# Mutating a minibinder against ribosomal RNA large subunit methyltransferase H

Target, ribosomal RNA large subunit methyltransferase H: MNITLITVGKLKEKYLKDAVNEYAKRLQKYCKLNIIELQDEKTPEKASLKEEKLIKEKEGEKILSSIKDNSYVVSMDLKGKMFSSEEFSAFIDDLGVRGNSSIDFVIGGSLGLSDAVLARANYKLCFSKMTFPHQLFRVMLLEQVYRAFRISRGEPYHK

Starting binder: NEEDKPMGELTEEEKRELAELRKVAEKIGMSEEKIEFKLQFLRNAAPKESFKIMFKVFIKYYSQ

Backbone model:
């Protein structure tokens, strides 16, 4: 199974990059992980709603061009479905059983995802009703993906 | 073997790490709800190495 994490915004701090790399190493035995970091657009301090929409659309174009044609696209969205760890594990496993060999998880920038990206998404997933700093969220998502594989493989995990 | 139950007993080191993260989060005025979410995320991290990874990330991010 191929898993691609498409994120808007690049990690700057070494400790965050190291954490991502530790999870990537751990995931190697379960899937082929690819991480695509896209440059975010500059957001003016007091951007209008029109300016924000244009920024999201520019970021969305980069996201869409990074999505493989036959990937199952999961958008990370506060309005999406929330899963327990067991439900998330079953979701990933069922996609593989149904013949999806490529899953793309998409994390937007600070303004969120464009309508075009949301329309391309096959599923909307809510990680938590709480918001998190953008740079932390991708690390937390990788932890949950790792946990999902341990659950599906019947390997030890803490509940 | 791990069973499907609440996280087992924390090591003394893990208890100290959770207490440290709480203090750092309180110092910056984080709400109790947000603090508890992060503490529970660490308690649920699997395996013990994931606890260490996520603790380091949280403590460094919020200590800046």
């Amino acid at each position: 199974m191929n898993i691609t994490l498409i994120t808007v915004g690049k990690l700057k701090e070494k400790y965050l990059k190291d954490a991502v790399n530790e999870y990537a190493k751990r995931l190697q035995k379960y899937c082929k992980l690819n991480i695509i970091e896209l440059q975010d657009e500059k957001t003016p301090e007091k951007a209008s709603l029109k300016e924000e929409k244009l920024i999201k659309e520019k970021e969305g174009e980069k996201i869409l061009s990074s999505i493989k044609d036959n990937s199952y696209v999961v958008s990370m969205d506060l309005k999406g479905k929330m899963f327990s760890s067991e439900e998330f594990s079953a979701f990933i496993d069922d996609l593989g059983v149904r013949g999806n060999s490529s899953i793309d998880f998409v994390i937007g920038g600070s303004l969120g995802l464009s309508d075009a990206v949301l329309a391309r998404a096959n599923y909307k997933l809510c990680f938590s009703k709480m918001t998190f700093p953008h740079q932390l969220f991708r690390v937390m998502l990788l932890e949950q993906v790792y946990r999902a594989f341990r659950i599906s493989r019947g390997e030890p995990y803490h509940k | 073997n791990e069973e499907d139950k609440p996280m087992g007993e924390l090591t003394e080191e893990e208890k100290r790490e959770l207490a440290e993260l709480r203090k750092v989060a309180e110092k910056i005025g984080m709400s109790e709800e947000k603090i508890e979410f992060k503490l529970q995320f660490l308690r649920n991290a699997a395996p013990k190495e994931s606890f260490k990874i996520m603790f380091k990330v949280f403590i460094k991010y919020y200590s800046q």

Every structure and change in binding described here is predicted, not measured.

## Step 1

Is mutating the binder with F41→V, I53→K and Q64→M harmful or helpful?

Prediction: Very harmful, apparently, so the starting design remains the incumbent, the best so far. Binder F41 in helix 2 rests against target M140, E143 and Q144, and I53 in helix 3 against target A19, E22 and Y23. Terminal Q64 hydrogen-bonds to target Y15. The variant cannot be placed reliably, so lost hydrophobic packing is only a plausible cause.

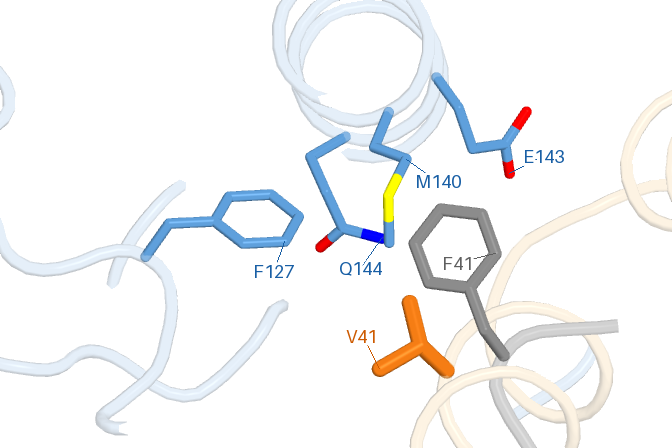
F41→V overlaid on the incumbent's pose near target M140, E143 and Q144, with the old side chain gray, the new orange and target residues blue. Only one of the repeated predictions is pictured each time, with dashes for its possible hydrogen bonds; the text counts only contacts that most of the models share.

## Step 2

Which way do F37→Y, P47→F and K48→R shift affinity?

Prediction: Downward; affinity likely drops sharply. Binder F37 in helix 2 lies against target S128, M130 and F132, and loop residue P47 against target Y146 and R150, while K48 has no lasting contact. Larger side chains may crowd these sites, but no dependable pose emerges to confirm it.

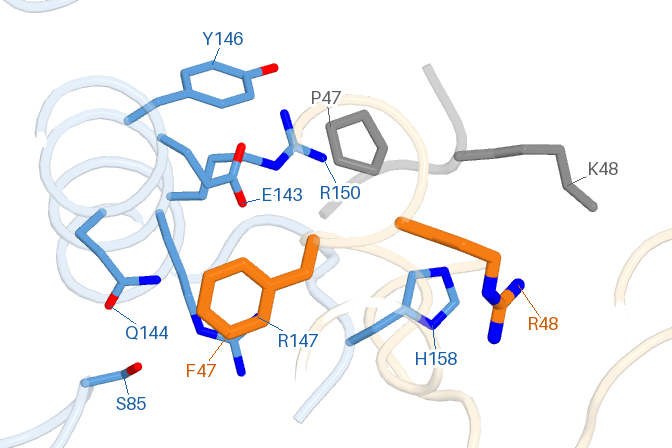
P47→F and K48→R overlaid on the incumbent's pose near target Y146, R147 and R150.

## Step 3

How should the E2→L, M7→Y, F37→L variant rank against the incumbent?

Prediction: Far below it. In the binder's opening loop, E2 has no steady partner and M7 touches target H158. Removing the F37 ring may loosen packing against target M130 and F132, though the new contacts are uncertain.

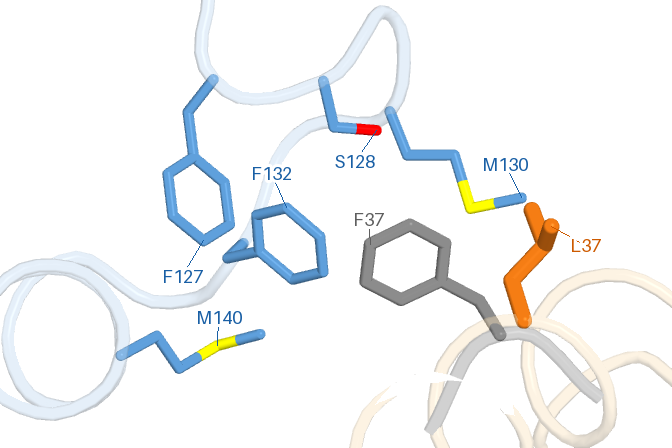
F37→L overlaid on the incumbent's pose near target S128, M130 and F132.

## Step 4

Are F41→L, I53→F and Y62→L together harmful or helpful?

Prediction: Very harmful, it seems, with no convincing bound arrangement. The original residues cover target M140, Y23 and L136, respectively. All the replacements are hydrophobic, which suggests that shape matters as well as greasiness.

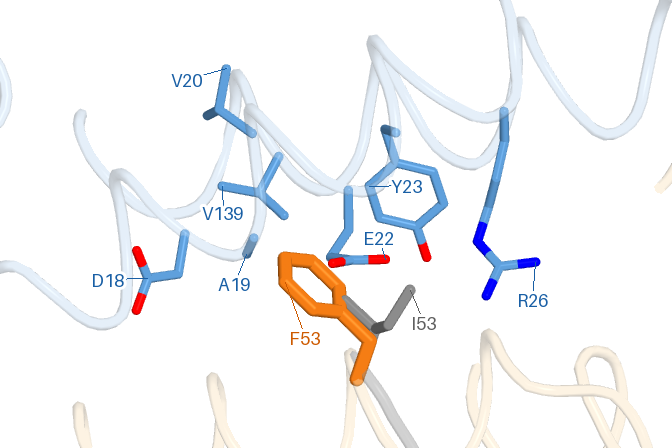
I53→F overlaid on the incumbent's pose near target A19, E22 and Y23.

## Step 5

In which direction do P6→W, K34→M and Q64→S move affinity?

Prediction: Downward; affinity likely falls a long way. Binder P6 has no stable contact, K34 only grazes target M130, and Q64 hydrogen-bonds to target Y15. The variant has no trustworthy pose, and these light contacts do not explain so large a loss.

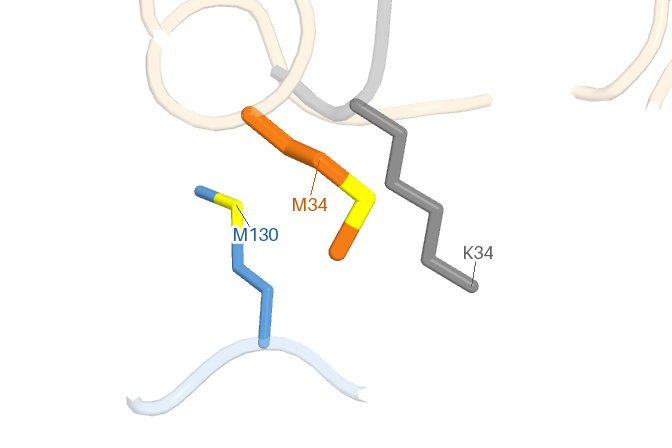
K34→M beside target M130.

## Step 6

Where does the F41→V, N44→Y, A46→H variant rank?

Prediction: Far below the incumbent. Binder N44 makes a backbone hydrogen bond with target R147, and A46 sits against target Y157 and H158. The new geometry is unresolved. Every F41 replacement so far accompanies a large loss, hinting that the ring matters, although none is tested alone.

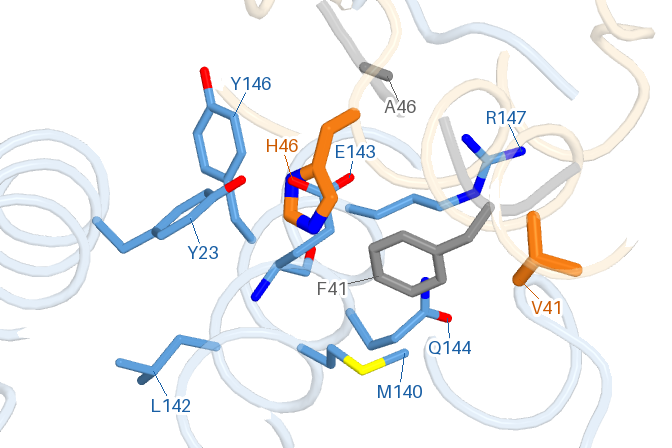
A46→H and F41→V overlaid on the incumbent's pose near target M140, E143 and R147.

## Step 7

Do N44→Y, P47→E and Y62→W harm or help?

Prediction: They apparently do great harm. Glutamate at binder position 47 could in principle suit nearby target R150, but larger rings arrive alongside it, at positions facing target R147 and L136. Without a reliable pose, the contacts cannot settle which mutation hurts.

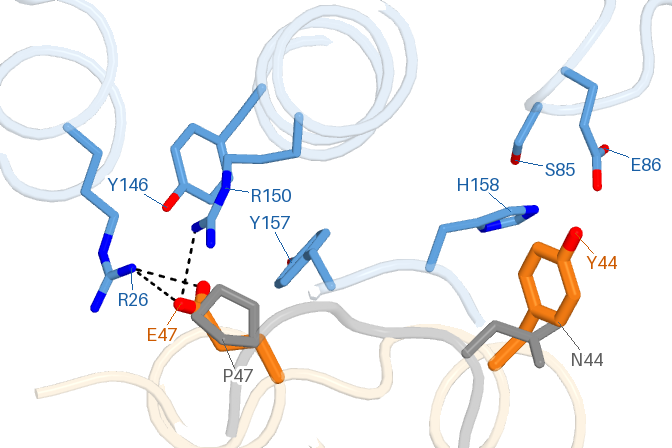
N44→Y and P47→E near target R26, Y146 and R150.

## Step 8

How do M7→Q, S50→L and V57→Y shift affinity?

Prediction: Downward; a steep drop is likely. In binder helix 3, S50 just reaches target Y23, E143 and Y146, while V57 brushes the patch around target L16 and L136. Such light contact may leave little spare room, but crowding is only an inference, since the variant finds no clear placement.

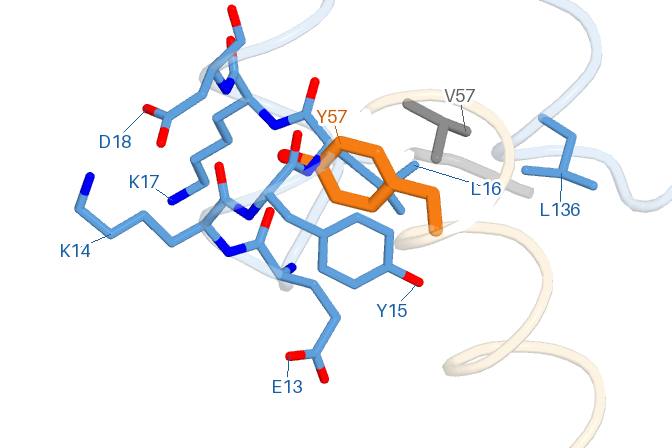
V57→Y overlaid on the incumbent's pose near target Y15, L16 and L136.

## Step 9

How does the E33→R, N44→L, E49→S variant compare with the incumbent?

Prediction: It ranks far below. Binder E33 leans on target M130, N44 bonds to target R147, and E49 lies against target R26. Removing acids and adding an arginine might disfavor this arginine-bearing surface, but the new contacts are unknown and the cause stays open.

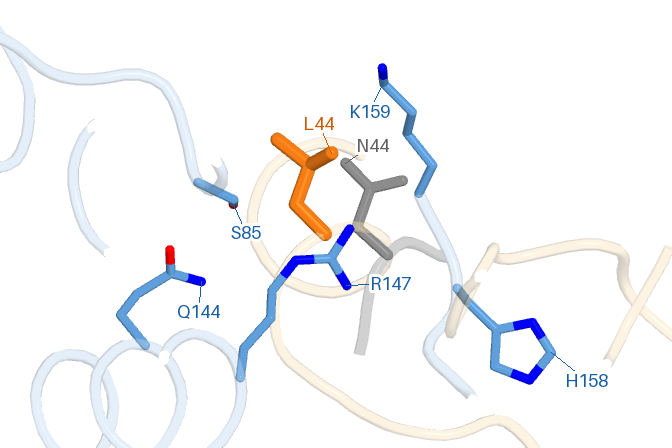
N44→L overlaid on the incumbent's pose near target Q144, R147 and H158.

## Step 10

Is the combination K5→A, E17→S and P47→D harmful or helpful?

Prediction: Very helpful, apparently, and all three mutations enter the new incumbent. Where proline offers only packing, binder D47 forms salt bridges with target R26 and R150, and both touches and hydrogen-bonds to target Y146. Binder A5 skims target Y157, and position 17 still has no steady contact.

Elsewhere, binder D4 gains a salt bridge with target R26 and a backbone hydrogen bond with R150. Binder K34 settles against target M130, while A46 leaves target Y157. Matching acids to the arginines probably drives the gain, though D47 is not isolated. The loss with glutamate in step 7 could reflect its extra length or its companion mutations.

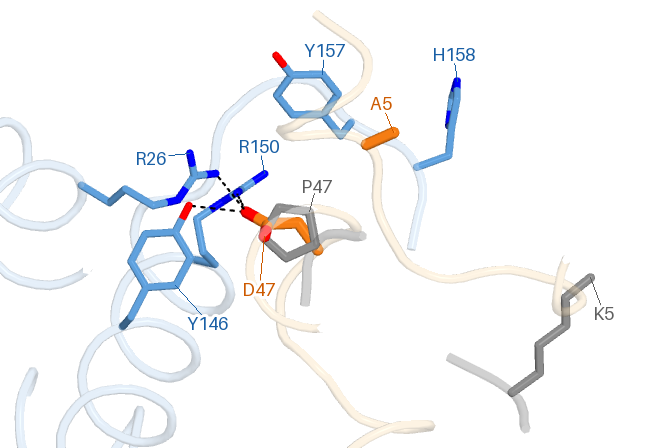
P47→D and K5→A with target R26, Y146, R150 and Y157.

## Step 11

Which way does affinity move with D47→N, I53→W and M54→Q?

Prediction: Downward; it likely falls sharply, and no credible pose remains. Asparagine lacks the charge behind the D47 salt bridges. Glutamine makes position 54 polar where methionine nestles among target Y23, V139, M140 and E143, and tryptophan may overfill the I53 site. Any of these could contribute.

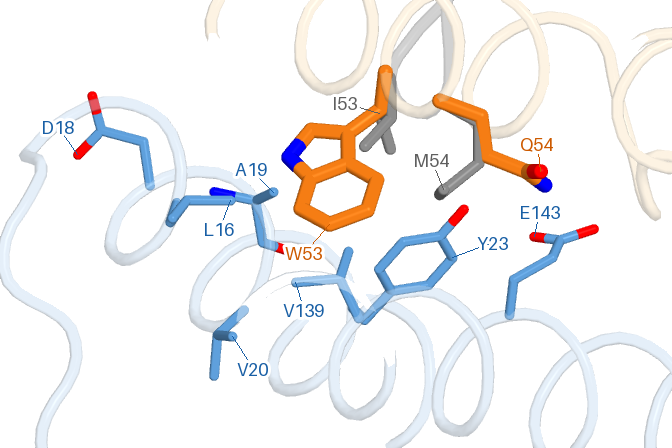
M54→Q and I53→W overlaid on the incumbent's pose near target A19, Y23 and V139.

## Step 12

How should the K38→L, E49→R, K60→N variant be ranked?

Prediction: Above the incumbent, which it replaces with all three mutations kept. Binder E49 sits near the like-charged target E22; R49 turns that apparent repulsion into a salt bridge and still rests on target R26. L38 packs against target F132, which lysine hardly reaches, and N60 keeps the contact with target Y15.

Binder K34 also gains contact with target F132 and a hydrogen bond to the T131 backbone. Target R26 gains a hydrogen bond from binder S50 but loses its salt bridge with binder D4. Charge matching and hydrophobic coverage plausibly share the credit.

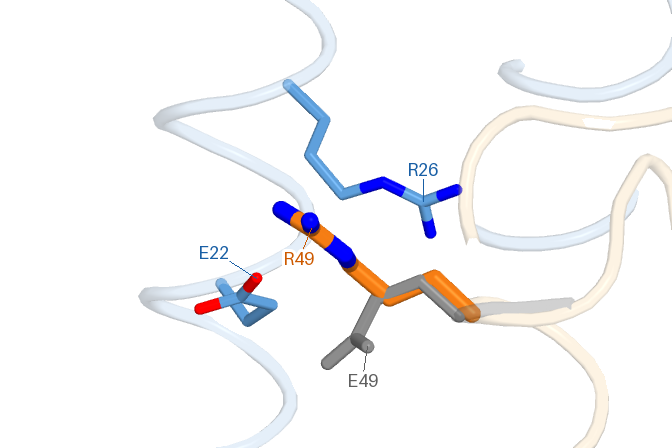
E49→R with target E22 and R26.

## Step 13

Are S50→A, I59→V and Y61→F harmful or helpful?

Prediction: Neither, apparently, so the incumbent stays. Binder F61 retains the backbone hydrogen bond with target Y15 and the packing against P133 and L136, suggesting that the hydroxyl is dispensable. Position 59 has no steady partner either way. A50 gives up hydrogen bonds to target R26 and E143, perhaps offset by binder D4 regaining its salt bridge.

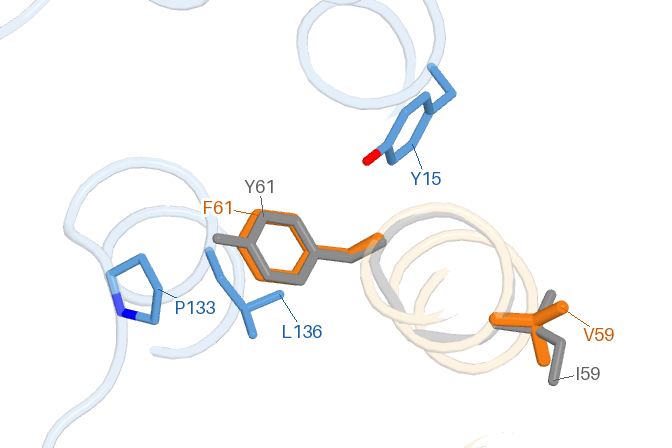
Y61→F and I59→V with target Y15, P133 and L136.

## Step 14

In which direction do A46→H, Y61→M and Y62→V push affinity?

Prediction: Downward; a large drop is likely. Binder V62 no longer holds target L136, and M61 keeps its packing but loses the backbone hydrogen bond with target Y15. H46 hydrogen-bonds to target E143 in place of alanine's backbone bond. New contacts with the target's tail come with losses at target R150, Y157 and S128. Removing the aromatic pair from helix 3 may be the main cost.

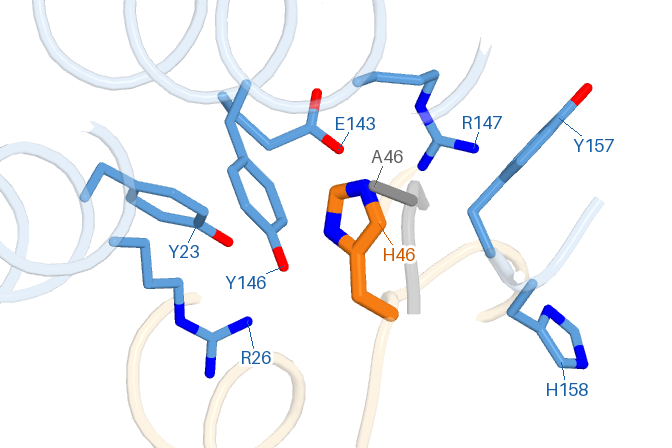
A46→H with target E143, Y146 and R147.

## Step 15

Where does the E33→L, A45→I, V57→I variant stand against the incumbent?

Prediction: Below it. Binder I45 presses more closely on target E143, and I57 on target Y15, L16 and V139. However, L33 scarcely meets target M130, and binder M54 loses target E143. Added bulk may disturb neighboring packing, though the contacts give no clear explanation.

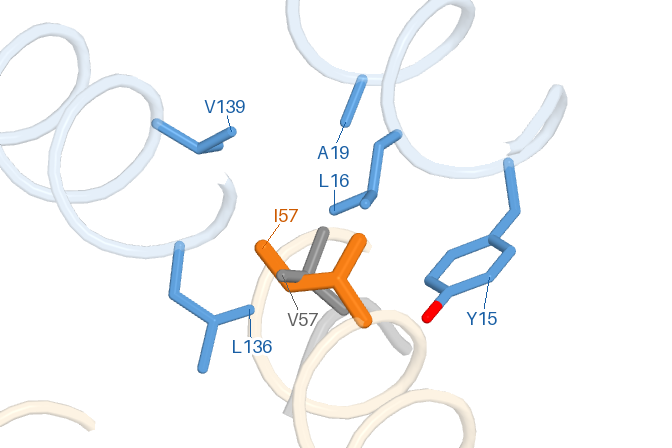
V57→I with target Y15, L16 and V139.

## Step 16

Do P6→Y, F41→H and F58→Y harm or help?

Prediction: They harm, apparently. Binder H41 hydrogen-bonds to target E143 and Q144 but loses phenylalanine's packing against F127 and M140. Y6 adds hydrogen bonds to the target backbone at R150 and E155, and Y58 keeps target L136 and M140. Binder S50 trades its bonds to target R26 and E143 for one to Y23. The new polar contacts seemingly fail to repay the lost hydrophobic burial.

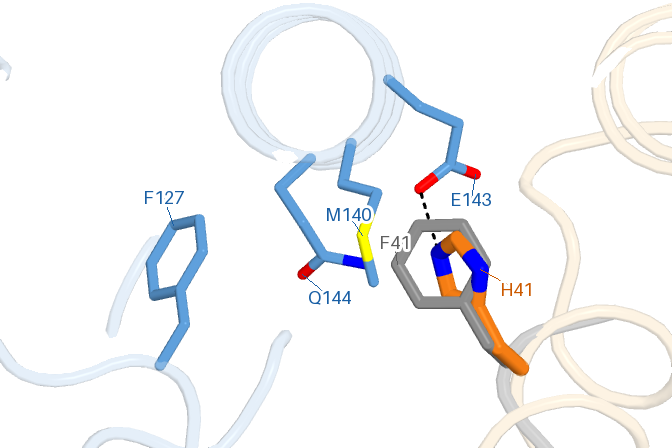
F41→H with target F127, M140, E143 and Q144.

## Step 17

How should the S50→L, I53→R, Y61→A variant rank?

Prediction: Far below the incumbent. Binder R53 forms salt bridges with target D18 and E22 but leaves Y23 and R26. L50 replaces hydrogen bonds with packing, and A61 loses target P133 and L136 and barely reaches Y15. The binder shifts, losing contacts made by D4, P6 and F37 while gaining others. The salt bridges probably cannot compensate for the disrupted fit.

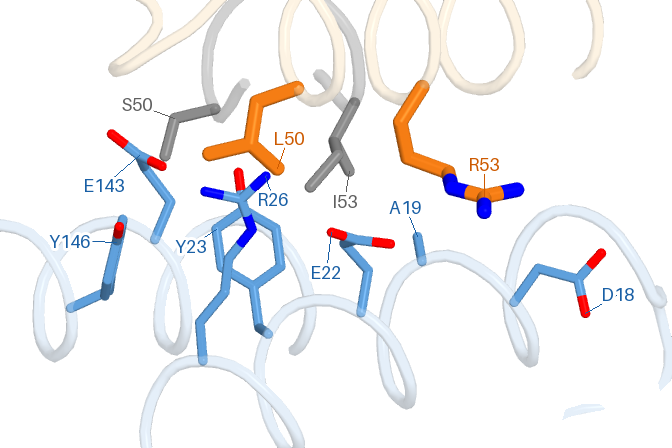
I53→R and S50→L with target D18, E22, Y23 and R26.

## What this target wants

The best design overall comes from step 12. It carries K5→A, E17→S, K38→L, P47→D, E49→R and K60→N, and is predicted to bind far better than the start.

Final binder: NEEDAPMGELTEEEKRSLAELRKVAEKIGMSEEKIEFLLQFLRNAADKRSFKIMFKVFINYYSQ

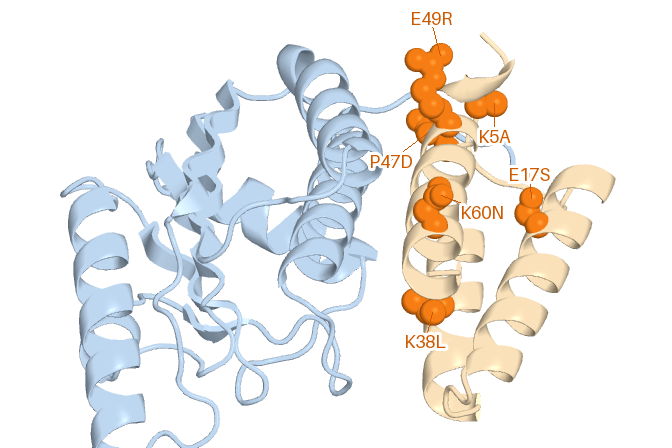
The final complex, with the target pale blue, the binder pale orange and side chains that differ from the start as orange spheres.

The predictions favor a closely fitted hydrophobic core, though grouped mutations make each position's role an inference. In binder helix 2, aromatic F37 and F41 and aliphatic L38 cover target F127, M130, F132 and M140. In helix 3, medium-sized hydrophobic I53 and M54 meet target Y23, while rings at 58, 61 and 62 gather around target L136. Either tyrosine or phenylalanine appears acceptable at 61.

Around that core, they favor matched charges: aspartate at binder position 47 for target R26 and R150, and arginine at 49 for target E22. They disfavor shrinking the aromatic anchors, enlarging the small residues at 46, 50 and 57, and making 41, 53 or 54 polar, even where that adds hydrogen bonds or salt bridges.